# An antibody Fv against a PaaI family thioesterase

The target is a PaaI family thioesterase from an Alphaproteobacteria bacterium.

Target sequence: MSDAKNTNVPADFPAAFEISDPIDPLETLTGPFYMRTGGPIGEIYLLAEAKHCNTGGSIHGGLLMTMADMALCAACRDGLEGERAITVSLNSEFLSAGFEGDFIVAKAELTRRGRSMAFARCLITAGEKSILSASAVTKRVPRT

Starting Fv, with the heavy chain (HC) and light chain (LC) each numbered sequentially: VH: EVQLVESGGGLVQPGGSLRLSCAASGFTLSLYPTHWVRQAPGKGLEWVAAILPALRLTYYADSVKGRFTISADTSKNTAYLQMNSLRAEDTAVYYCSRQGKNGGLYVWGQGTLVTVSS VL: DIQMTQSPSSLSASVGDRVTITCRASQDISNYLAWYQQKPGKAPKLLIYSASTLQSGVPSRFSGSRSGTDFTLTISSLQPEDFATYYCQQNYKIPVTFGQGTKVEIK

This is the structural model for those sequences.
């Protein structure tokens, strides 16, 4: 069982993955992070490697929060050409540990979009195991 | 410059095996999906397989499942297509290609001919 | 599987003509459609991705559009070097599928 198909890939995911593009410097350093071609905005994928983990072999909480922030911001700006989402607050609960080799998925969804602010929630999972839950408030900013 | 070069094509008898190589330069192959697409003489394009090494994901067309295996060697920046139990209908030019934005096949190699004949 | 139906299968046109090729998806694929040009003996070349975005280095006489599940490739003024076969391809779901191709011949 050394093939890529032995990961905990969701059974209903669509065809192809694409790397986050353009790759921000932090995403390059901490990634590679992926999205699904044709999939929902706010879904981010990562295969956890040793570099994502603490010395005990569990996925670092900071890495999980980075992944959540990416997903939450993507959900908040979905459908808004010409806008950026700036994180104002992010609150998280670490539910259980993830480990090297886990195929982890962040799924964020918009909960409310106001005139100047947006609100979203996110869950990070490995298979059926819930690893982190988070919520965020973002500020809507024009893209220059 | 981003490039892909296929090799390993040739003449093989039905039931035989062949391994194709797709050597990448100018980019890190493991970060992007690599596709194999084939074209039988005088026919259109047919998707065969894809791999995304960074997520350990592989995908196959039904016509080749169980017979072909796509793989990659990150240290050599090269993808492979192991073709077993070859049939006459597998005769085609085989292209490898790198997936780009929104799933477009951005870069293609020159192709390598596989002929399956007695 | 998602079927991609191209029309016409072939056409003849003169240099300078406006040429239109259509591709219909058997289900919604959003904008996840690409167009390729292939000349005899050569690999396909990506022209358009995301239904309407022109790939870098492709002449501006090429354009793509979408109406629901109907997609169109347009060559605004056909040039002698545009003699080729054109394919559409959906990249929304596995298996990736191509249209049957449209051969464009210069009169």
């Amino acid at each position: 069982m050394s093939d890529a198909k032995n990961t905990n890939v969701p059974a209903d995911f669509p065809a192809a993955f694409e790397i986050s593009d353009p790759i921000d410097p932090l995403e390059t350093l901490t990634g590679p992070f992926y999205m699904r071609t044709g999939g929902p905005i706010g879904e981010i994928y990562l295969l956890a490697e040793a570099k994502h983990c603490n010395t005990g072999g569990s996925i670092h909480g900071g890495l999980l929060m980075t992944m959540a922030d990416m997903a939450l911001c993507a959900a908040c700006r979905d459908g808004l050409e010409g806008e950026r989402a700036i994180t104002v607050s992010l609150n998280s609960e670490f539910l259980s540990a993830g480990f090297e080799g886990d195929f982890i998925v962040a799924k964020a969804e918009l909960t409310r979009r106001g005139r100047s602010m947006a609100f979203a929630r996110c869950l990070i999972t490995a298979g059926e195991k819930s690893i982190l839950s988070a919520s965020a408030v973002t500020k809507r900013v024009p893209r220059t | 410059e981003v490039q892909l070069v296929e090799s390993g094509g040739g003449l093989v008898q039905p039931g035989g095996s062949l391994r194709l190589s797709c050597a990448a330069s100018g980019f890190t192959l493991s970060l992007y999906p690599t596709h194999w697409v084939r074209q039988a003489p005088g026919k259109g394009l047919e998707w065969v397989a894809a791999i995304l090494p960074a997520l350990r994901l592989t995908y196959y067309a039904d016509s080749v499942k169980g017979r072909f295996t796509i793989s990659a060697d990150t240290s050599k920046n090269t993808a492979y297509l192991q073709m077993n139990s070859l049939r006459a209908e597998d005769t085609a030019v085989y292209y490898c290609s790198r997936q780009g934005k929104n799933g477009g096949l951005y870069v293609w190699g020159q192709g390598t001919l596989v002929t399956v004949s007695s | 599987d998602i079927q991609m139906t191209q029309s016409p299968s072939s056409l003849s046109a003169s240099v300078g003509d406006r040429v239109t090729i259509t591709c219909r998806a058997s289900q919604d694929i959003s904008n996840y459609l690409a167009w390729y040009q292939q000349k005899p003996g050569k690999a396909p070349k990506l022209l358009i991705y995301s239904a309407s975005t022109l790939q870098s280095g492709v002449p501006s006489r090429f354009s793509g559009s979408r109406s629901g599940t109907d997609f169109t490739l347009t060559i605004s003024s056909l040039q002698p070097e545009d003699f080729a076969t054109y394919y559409c391809q959906q990249n929304y779901k596995i298996p990736v599928t191509f249209g049957q191709g449209t051969k464009v011949e210069i009169k």

All structures and outcomes here are computed rather than measured, with binding predicted from how a model scores the interface.

## Around the target's N-terminal loops

The first variant, LC I94W in CDR-L3, is superior to the starting design by the score. The isoleucine only rests against target A15. Tryptophan keeps that contact and adds a hydrogen bond to the backbone of target P14, which probably helps: an indole offers both a broad face and an NH donor to an exposed loop. Elsewhere, HC N102 trades its bond to target E18 for one to target T37. This becomes the running best.

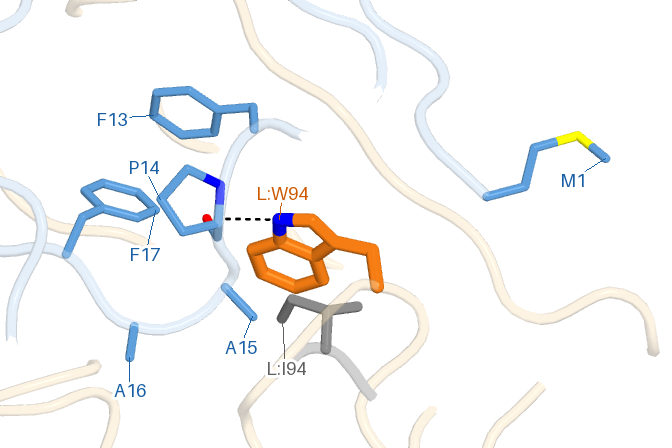
LC I94W beside target P14, A15 and A16, with the old side chain in gray, the new one in orange and target residues in blue. In every panel, a dashed line is a polar contact in that particular model; the text follows the consensus of the predictions, so the two can differ.

For HC K101F with LC S30Y/W94G/V96I, the predicted effect is strongly negative. LC Y30 reaches target G39 and P40, and LC I96 meets target A15, while HC F101, like the lysine, stays at the margin. Glycine at LC 94 gives up the bond to target P14 and only grazes A15. Losing the indole is a plausible cause, though the four mutations cannot be separated.

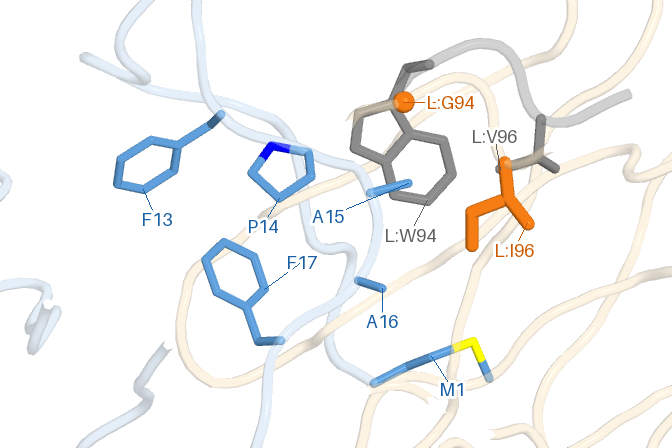
LC W94G/V96I near target F13, P14 and A15.

HC T58I, in CDR-H2, is superior to the running best by the score. The threonine makes a main-chain hydrogen bond with target D3. Isoleucine instead lies against target K5 and bonds through its backbone to target N6, and HC N102 regains its bond to target E18. A nonpolar side chain may seat this end of the target more favorably. The mutation is carried forward alongside LC I94W.

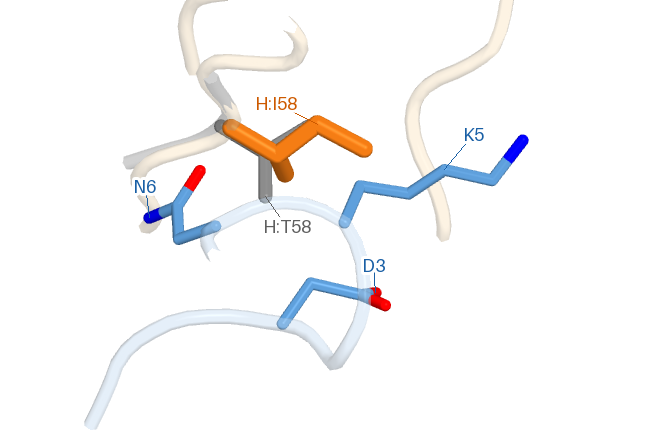
HC T58I with target D3, K5 and N6.

LC N91A leaves the score essentially unchanged. Both residues bond to target A16 from backbone to backbone, so the asparagine's amide appears dispensable. Neighboring LC Y92 gains a main-chain bond to target A15 without evident benefit, and the running best stays as it is.

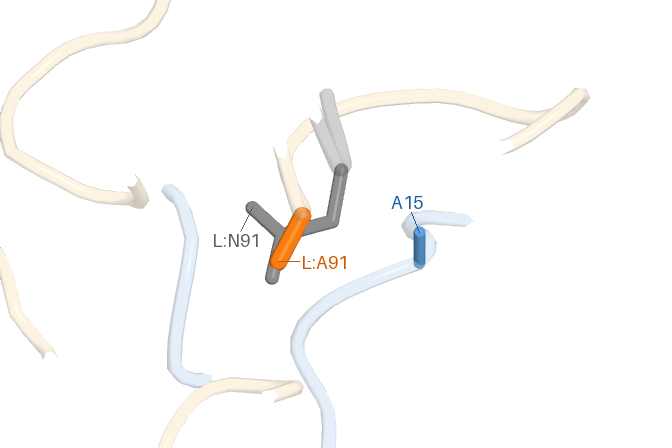
LC N91A next to target A15.

## The heavy chain on the target's strands

In CDR-H1, HC L31F has a negative predicted effect. Phenylalanine retains the leucine's contact with target P32 and its backbone bond to target Y34, and also touches target I19. However, HC N102 loses its hydrogen bonds to target E18 and T37. The bulkier ring may shift the heavy chain enough to cost more in CDR-H3 than it gains locally.

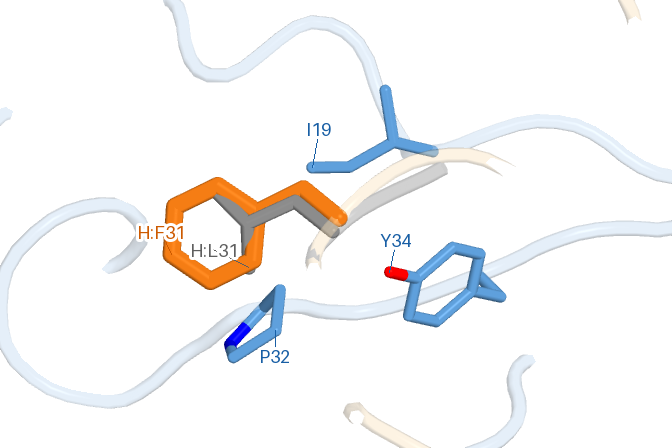
HC L31F among target I19, P32 and Y34.

With HC A54Q, the predicted effect is neutral. Alanine touches only target Y34, whereas glutamine also reaches target P32 and hydrogen-bonds to target E49. An exposed polar bond must compete with water, which may be why the extra contacts bring no gain. The mutation is not adopted here.

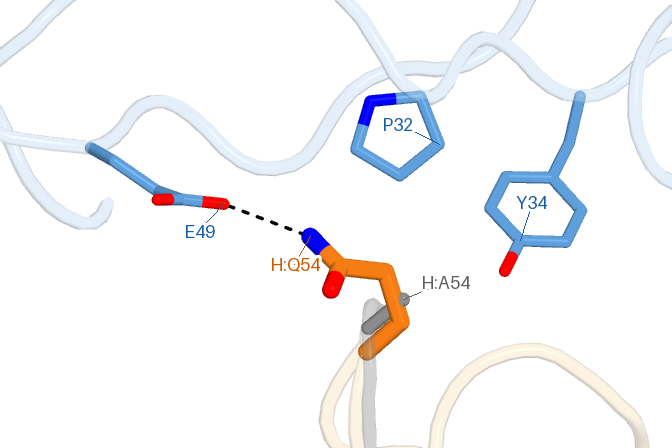
HC A54Q with target P32, Y34 and E49.

HC R56S is inferior by the score. The arginine lies against target L47, presumably using its long aliphatic stem, while serine only brushes L47 and N6. The bond from HC N102 to target T37 also disappears. Reach seems to matter here, since the arginine has no salt bridge to lose.

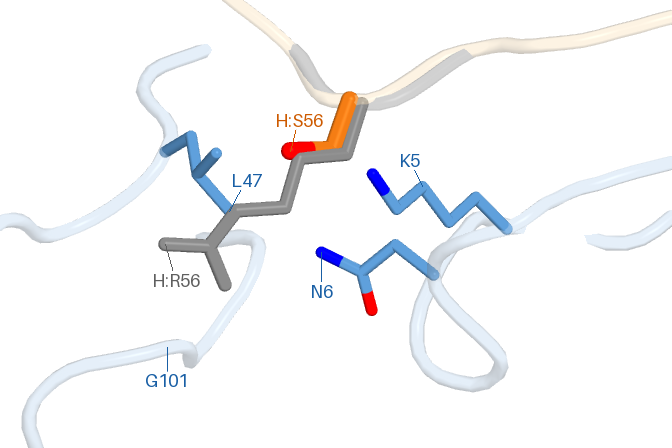
HC R56S near target K5, N6 and L47.

## CDR-L3 along target A15 and A16

The predicted effect of LC N91S is negative. Serine preserves the main-chain bond to target A16 and adds one to A15, while HC N102 gains contact with target T37 but loses its bond to E18. Small size alone is an unlikely cause, since alanine is tolerated. The hydroxyl may be poorly accommodated, but the contacts do not settle it.

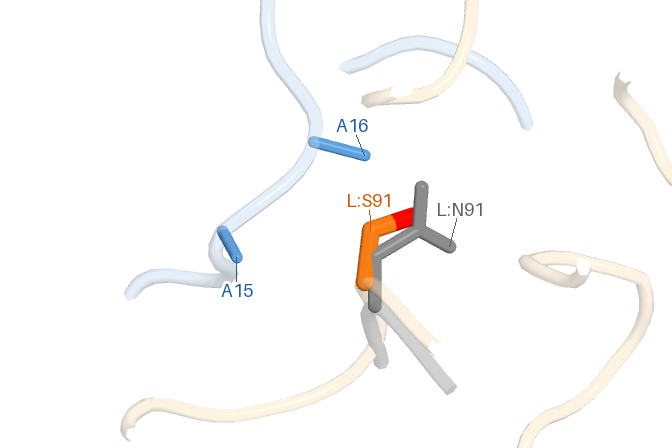
LC N91S beside target A15 and A16.

LC N91M likewise comes out inferior to the running best by the score. Its contacts mirror those of the alanine variant: the backbone bond to target A16 persists, and LC Y92 bonds to target A15. They therefore do not explain the difference. No side chain tried here makes a steady contact of its own with the target.

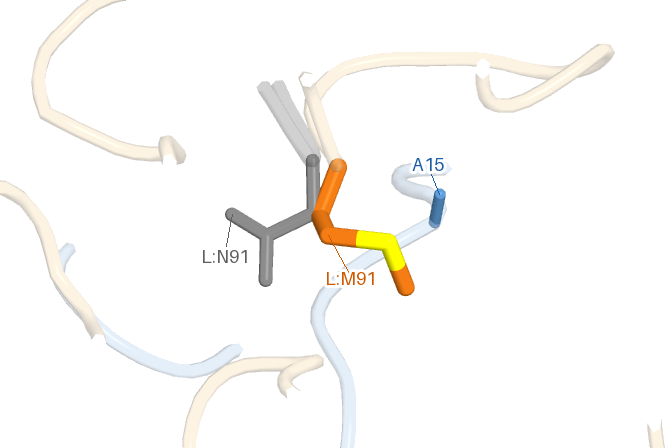
LC N91M next to target A15.

## CDR-H2 and the surrounding loops

HC L52N gives a negative predicted effect. Leucine spans the rings of target F17 and Y34, whereas asparagine holds only F17. Nearby HC L55 moves off target L46 and L47 and onto F17, and HC N102 loses its bond to target T37. A polar amide probably suits this aromatic patch poorly and unsettles the rest of the loop.

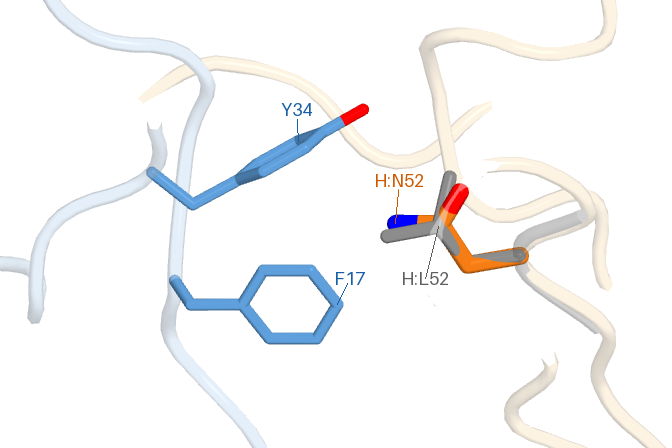
HC L52N by target F17 and Y34.

The score draws no real distinction between HC I58V and the running best. Valine keeps the backbone bond to target N6 but loses the contact with K5. That contact is thus unlikely to explain the earlier gain over threonine, and a nonpolar, beta-branched residue with this backbone arrangement may be enough. Isoleucine stays.

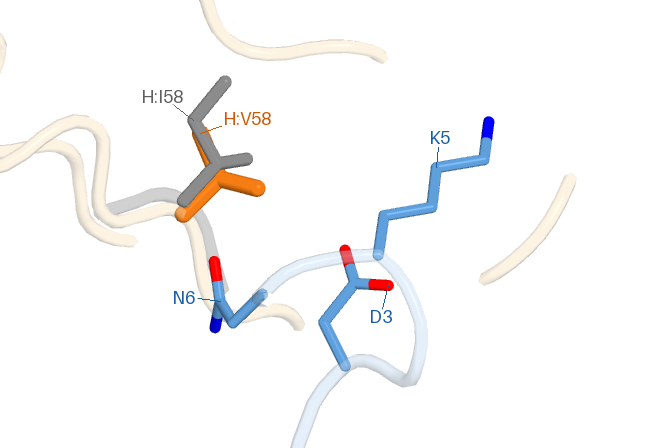
HC I58V with target D3, K5 and N6.

Combining HC L55F/K101R with LC Y32L/N91T produces no net predicted change. HC F55 keeps the leucine's contacts with target Y34, L46, L47 and F103 and extends to F13 and Y45. LC L32 still touches target A16 and G38 but lacks the tyrosine's hydrogen bonds to the target's T37–G39 backbone. HC R101 remains peripheral, LC T91 keeps the bond to target A16, and HC Q99 loses its bond to target F17. Gains and losses may cancel, and none of these mutations is kept.

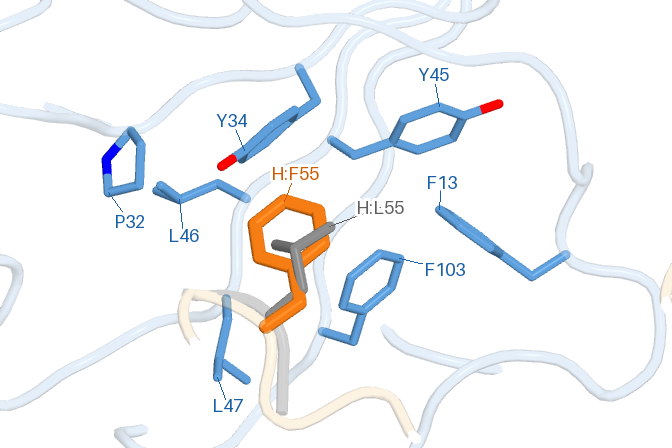
HC L55F among target F13, Y34, Y45, L46, L47 and F103.

By the score, HC Y32M is inferior. This CDR-H1 tyrosine sits against target I19, while methionine turns to F17. HC L55 and K101 pick up contacts, but HC A54 leaves target Y34, HC L55 leaves target L46, and HC Q99 no longer bonds to the backbone of target F17. The rigid ring may help hold the heavy-chain loops in register.

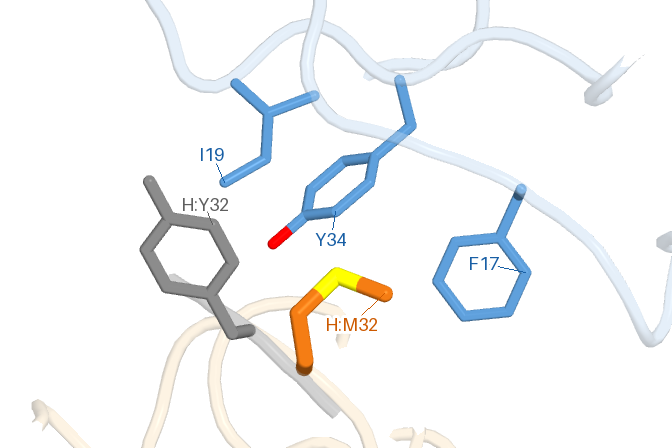
HC Y32M near target F17, I19 and Y34.

HC A54Q together with LC Y32I/N91A/Y92D has a positive predicted effect. HC Q54 again reaches target P32, Y34 and E49. LC I32 keeps only the contact with target G38, giving up A16 and the tyrosine's hydrogen bonds. LC A91 holds the backbone bond to target A16, LC D92 bonds main chain to main chain with target A15, which the tyrosine only skims, and LC W94 settles against target P14.

Since HC A54Q and LC N91A are each neutral alone, the gain presumably comes from the two tyrosine replacements or from the combination. Smaller side chains may let CDR-L3 fit the target loop better, although the bond to target A15 also appears with LC N91A alone. All four mutations enter the running best.

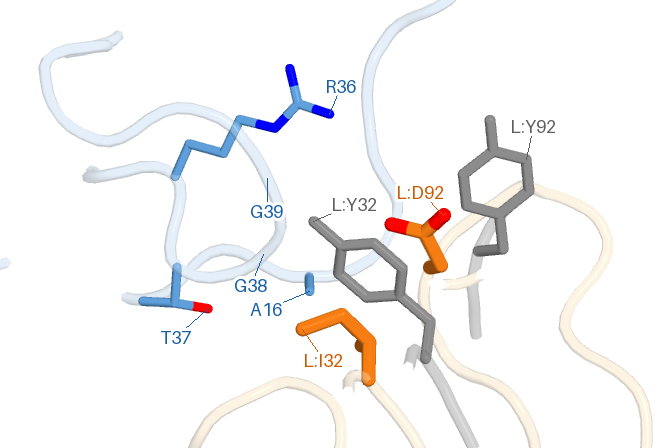
LC Y32I/Y92D with target A16, R36, T37, G38 and G39.

HC P53M/Q54I/R56N/I58Y is far inferior to that design by the score. HC 53 makes no stable contact as either residue, but removing proline may loosen CDR-H2. HC I54 keeps target P32 and Y34 but cannot hydrogen-bond to E49, and HC N56 leaves target L47 for N6. HC Y58 meets target K5, where the isoleucine now only skirts the N-terminus. HC L55 also loses target L46, and HC N102 its bond to target T37. The loss of L47 echoes HC R56S, but no single mutation can be blamed.

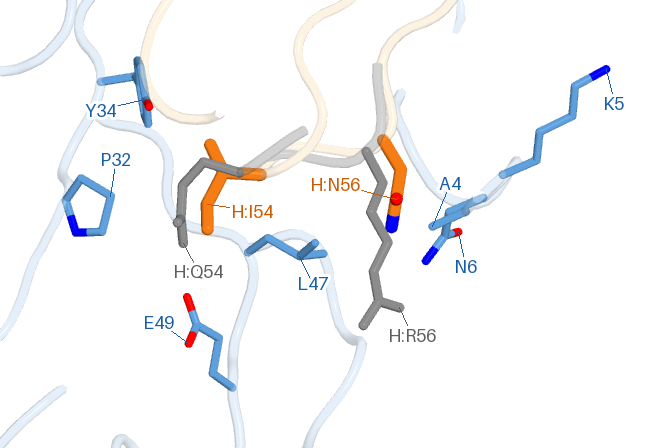
HC Q54I/R56N with target N6, P32, Y34, L47 and E49.

## What the target asks of a binder

The best design overall carries HC A54Q/T58I and LC Y32I/N91A/Y92D/I94W. It is far superior to the start by the score, and its interface is predicted with confidence.

Final sequence: VH: EVQLVESGGGLVQPGGSLRLSCAASGFTLSLYPTHWVRQAPGKGLEWVAAILPQLRLIYYADSVKGRFTISADTSKNTAYLQMNSLRAEDTAVYYCSRQGKNGGLYVWGQGTLVTVSS VL: DIQMTQSPSSLSASVGDRVTITCRASQDISNILAWYQQKPGKAPKLLIYSASTLQSGVPSRFSGSRSGTDFTLTISSLQPEDFATYYCQQADKWPVTFGQGTKVEIK

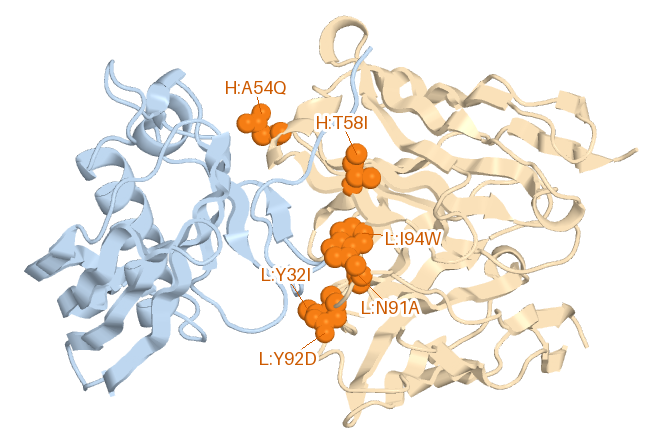
The final complex, with the target in pale blue, the binder in pale orange and side chains that differ from the start as orange spheres.

On the heavy chain, the predictions favor hydrophobic cover for the target's strands: HC L52 on target F17 and Y34, HC L55 on target Y34, L46, L47 and F103, and HC L57 on target V9, F13 and F17. They prefer leucine at HC 31 and tyrosine at HC 32 beside target I19, a long side chain at HC 56 to reach target L47, and isoleucine or valine at HC 58. Glutamine fits at HC 54, though it brings no gain alone. HC Q99 and N102 supply hydrogen bonds, and the bond from HC N102 to target T37 is missing in several inferior variants.

On the light chain, they favor tryptophan at LC 94 against target P14 and A15, with LC 91 and 92 pairing with the target backbone. Asparagine or alanine suits LC 91, while the support for LC I32 and D92 comes only from a combination.

The predictions argue against asparagine at HC 52, serine at HC 56, phenylalanine at HC 31, methionine at HC 32, and serine or methionine at LC 91. Extra local contacts often fail to improve predicted binding, so each mutation is best judged by what happens across the whole interface.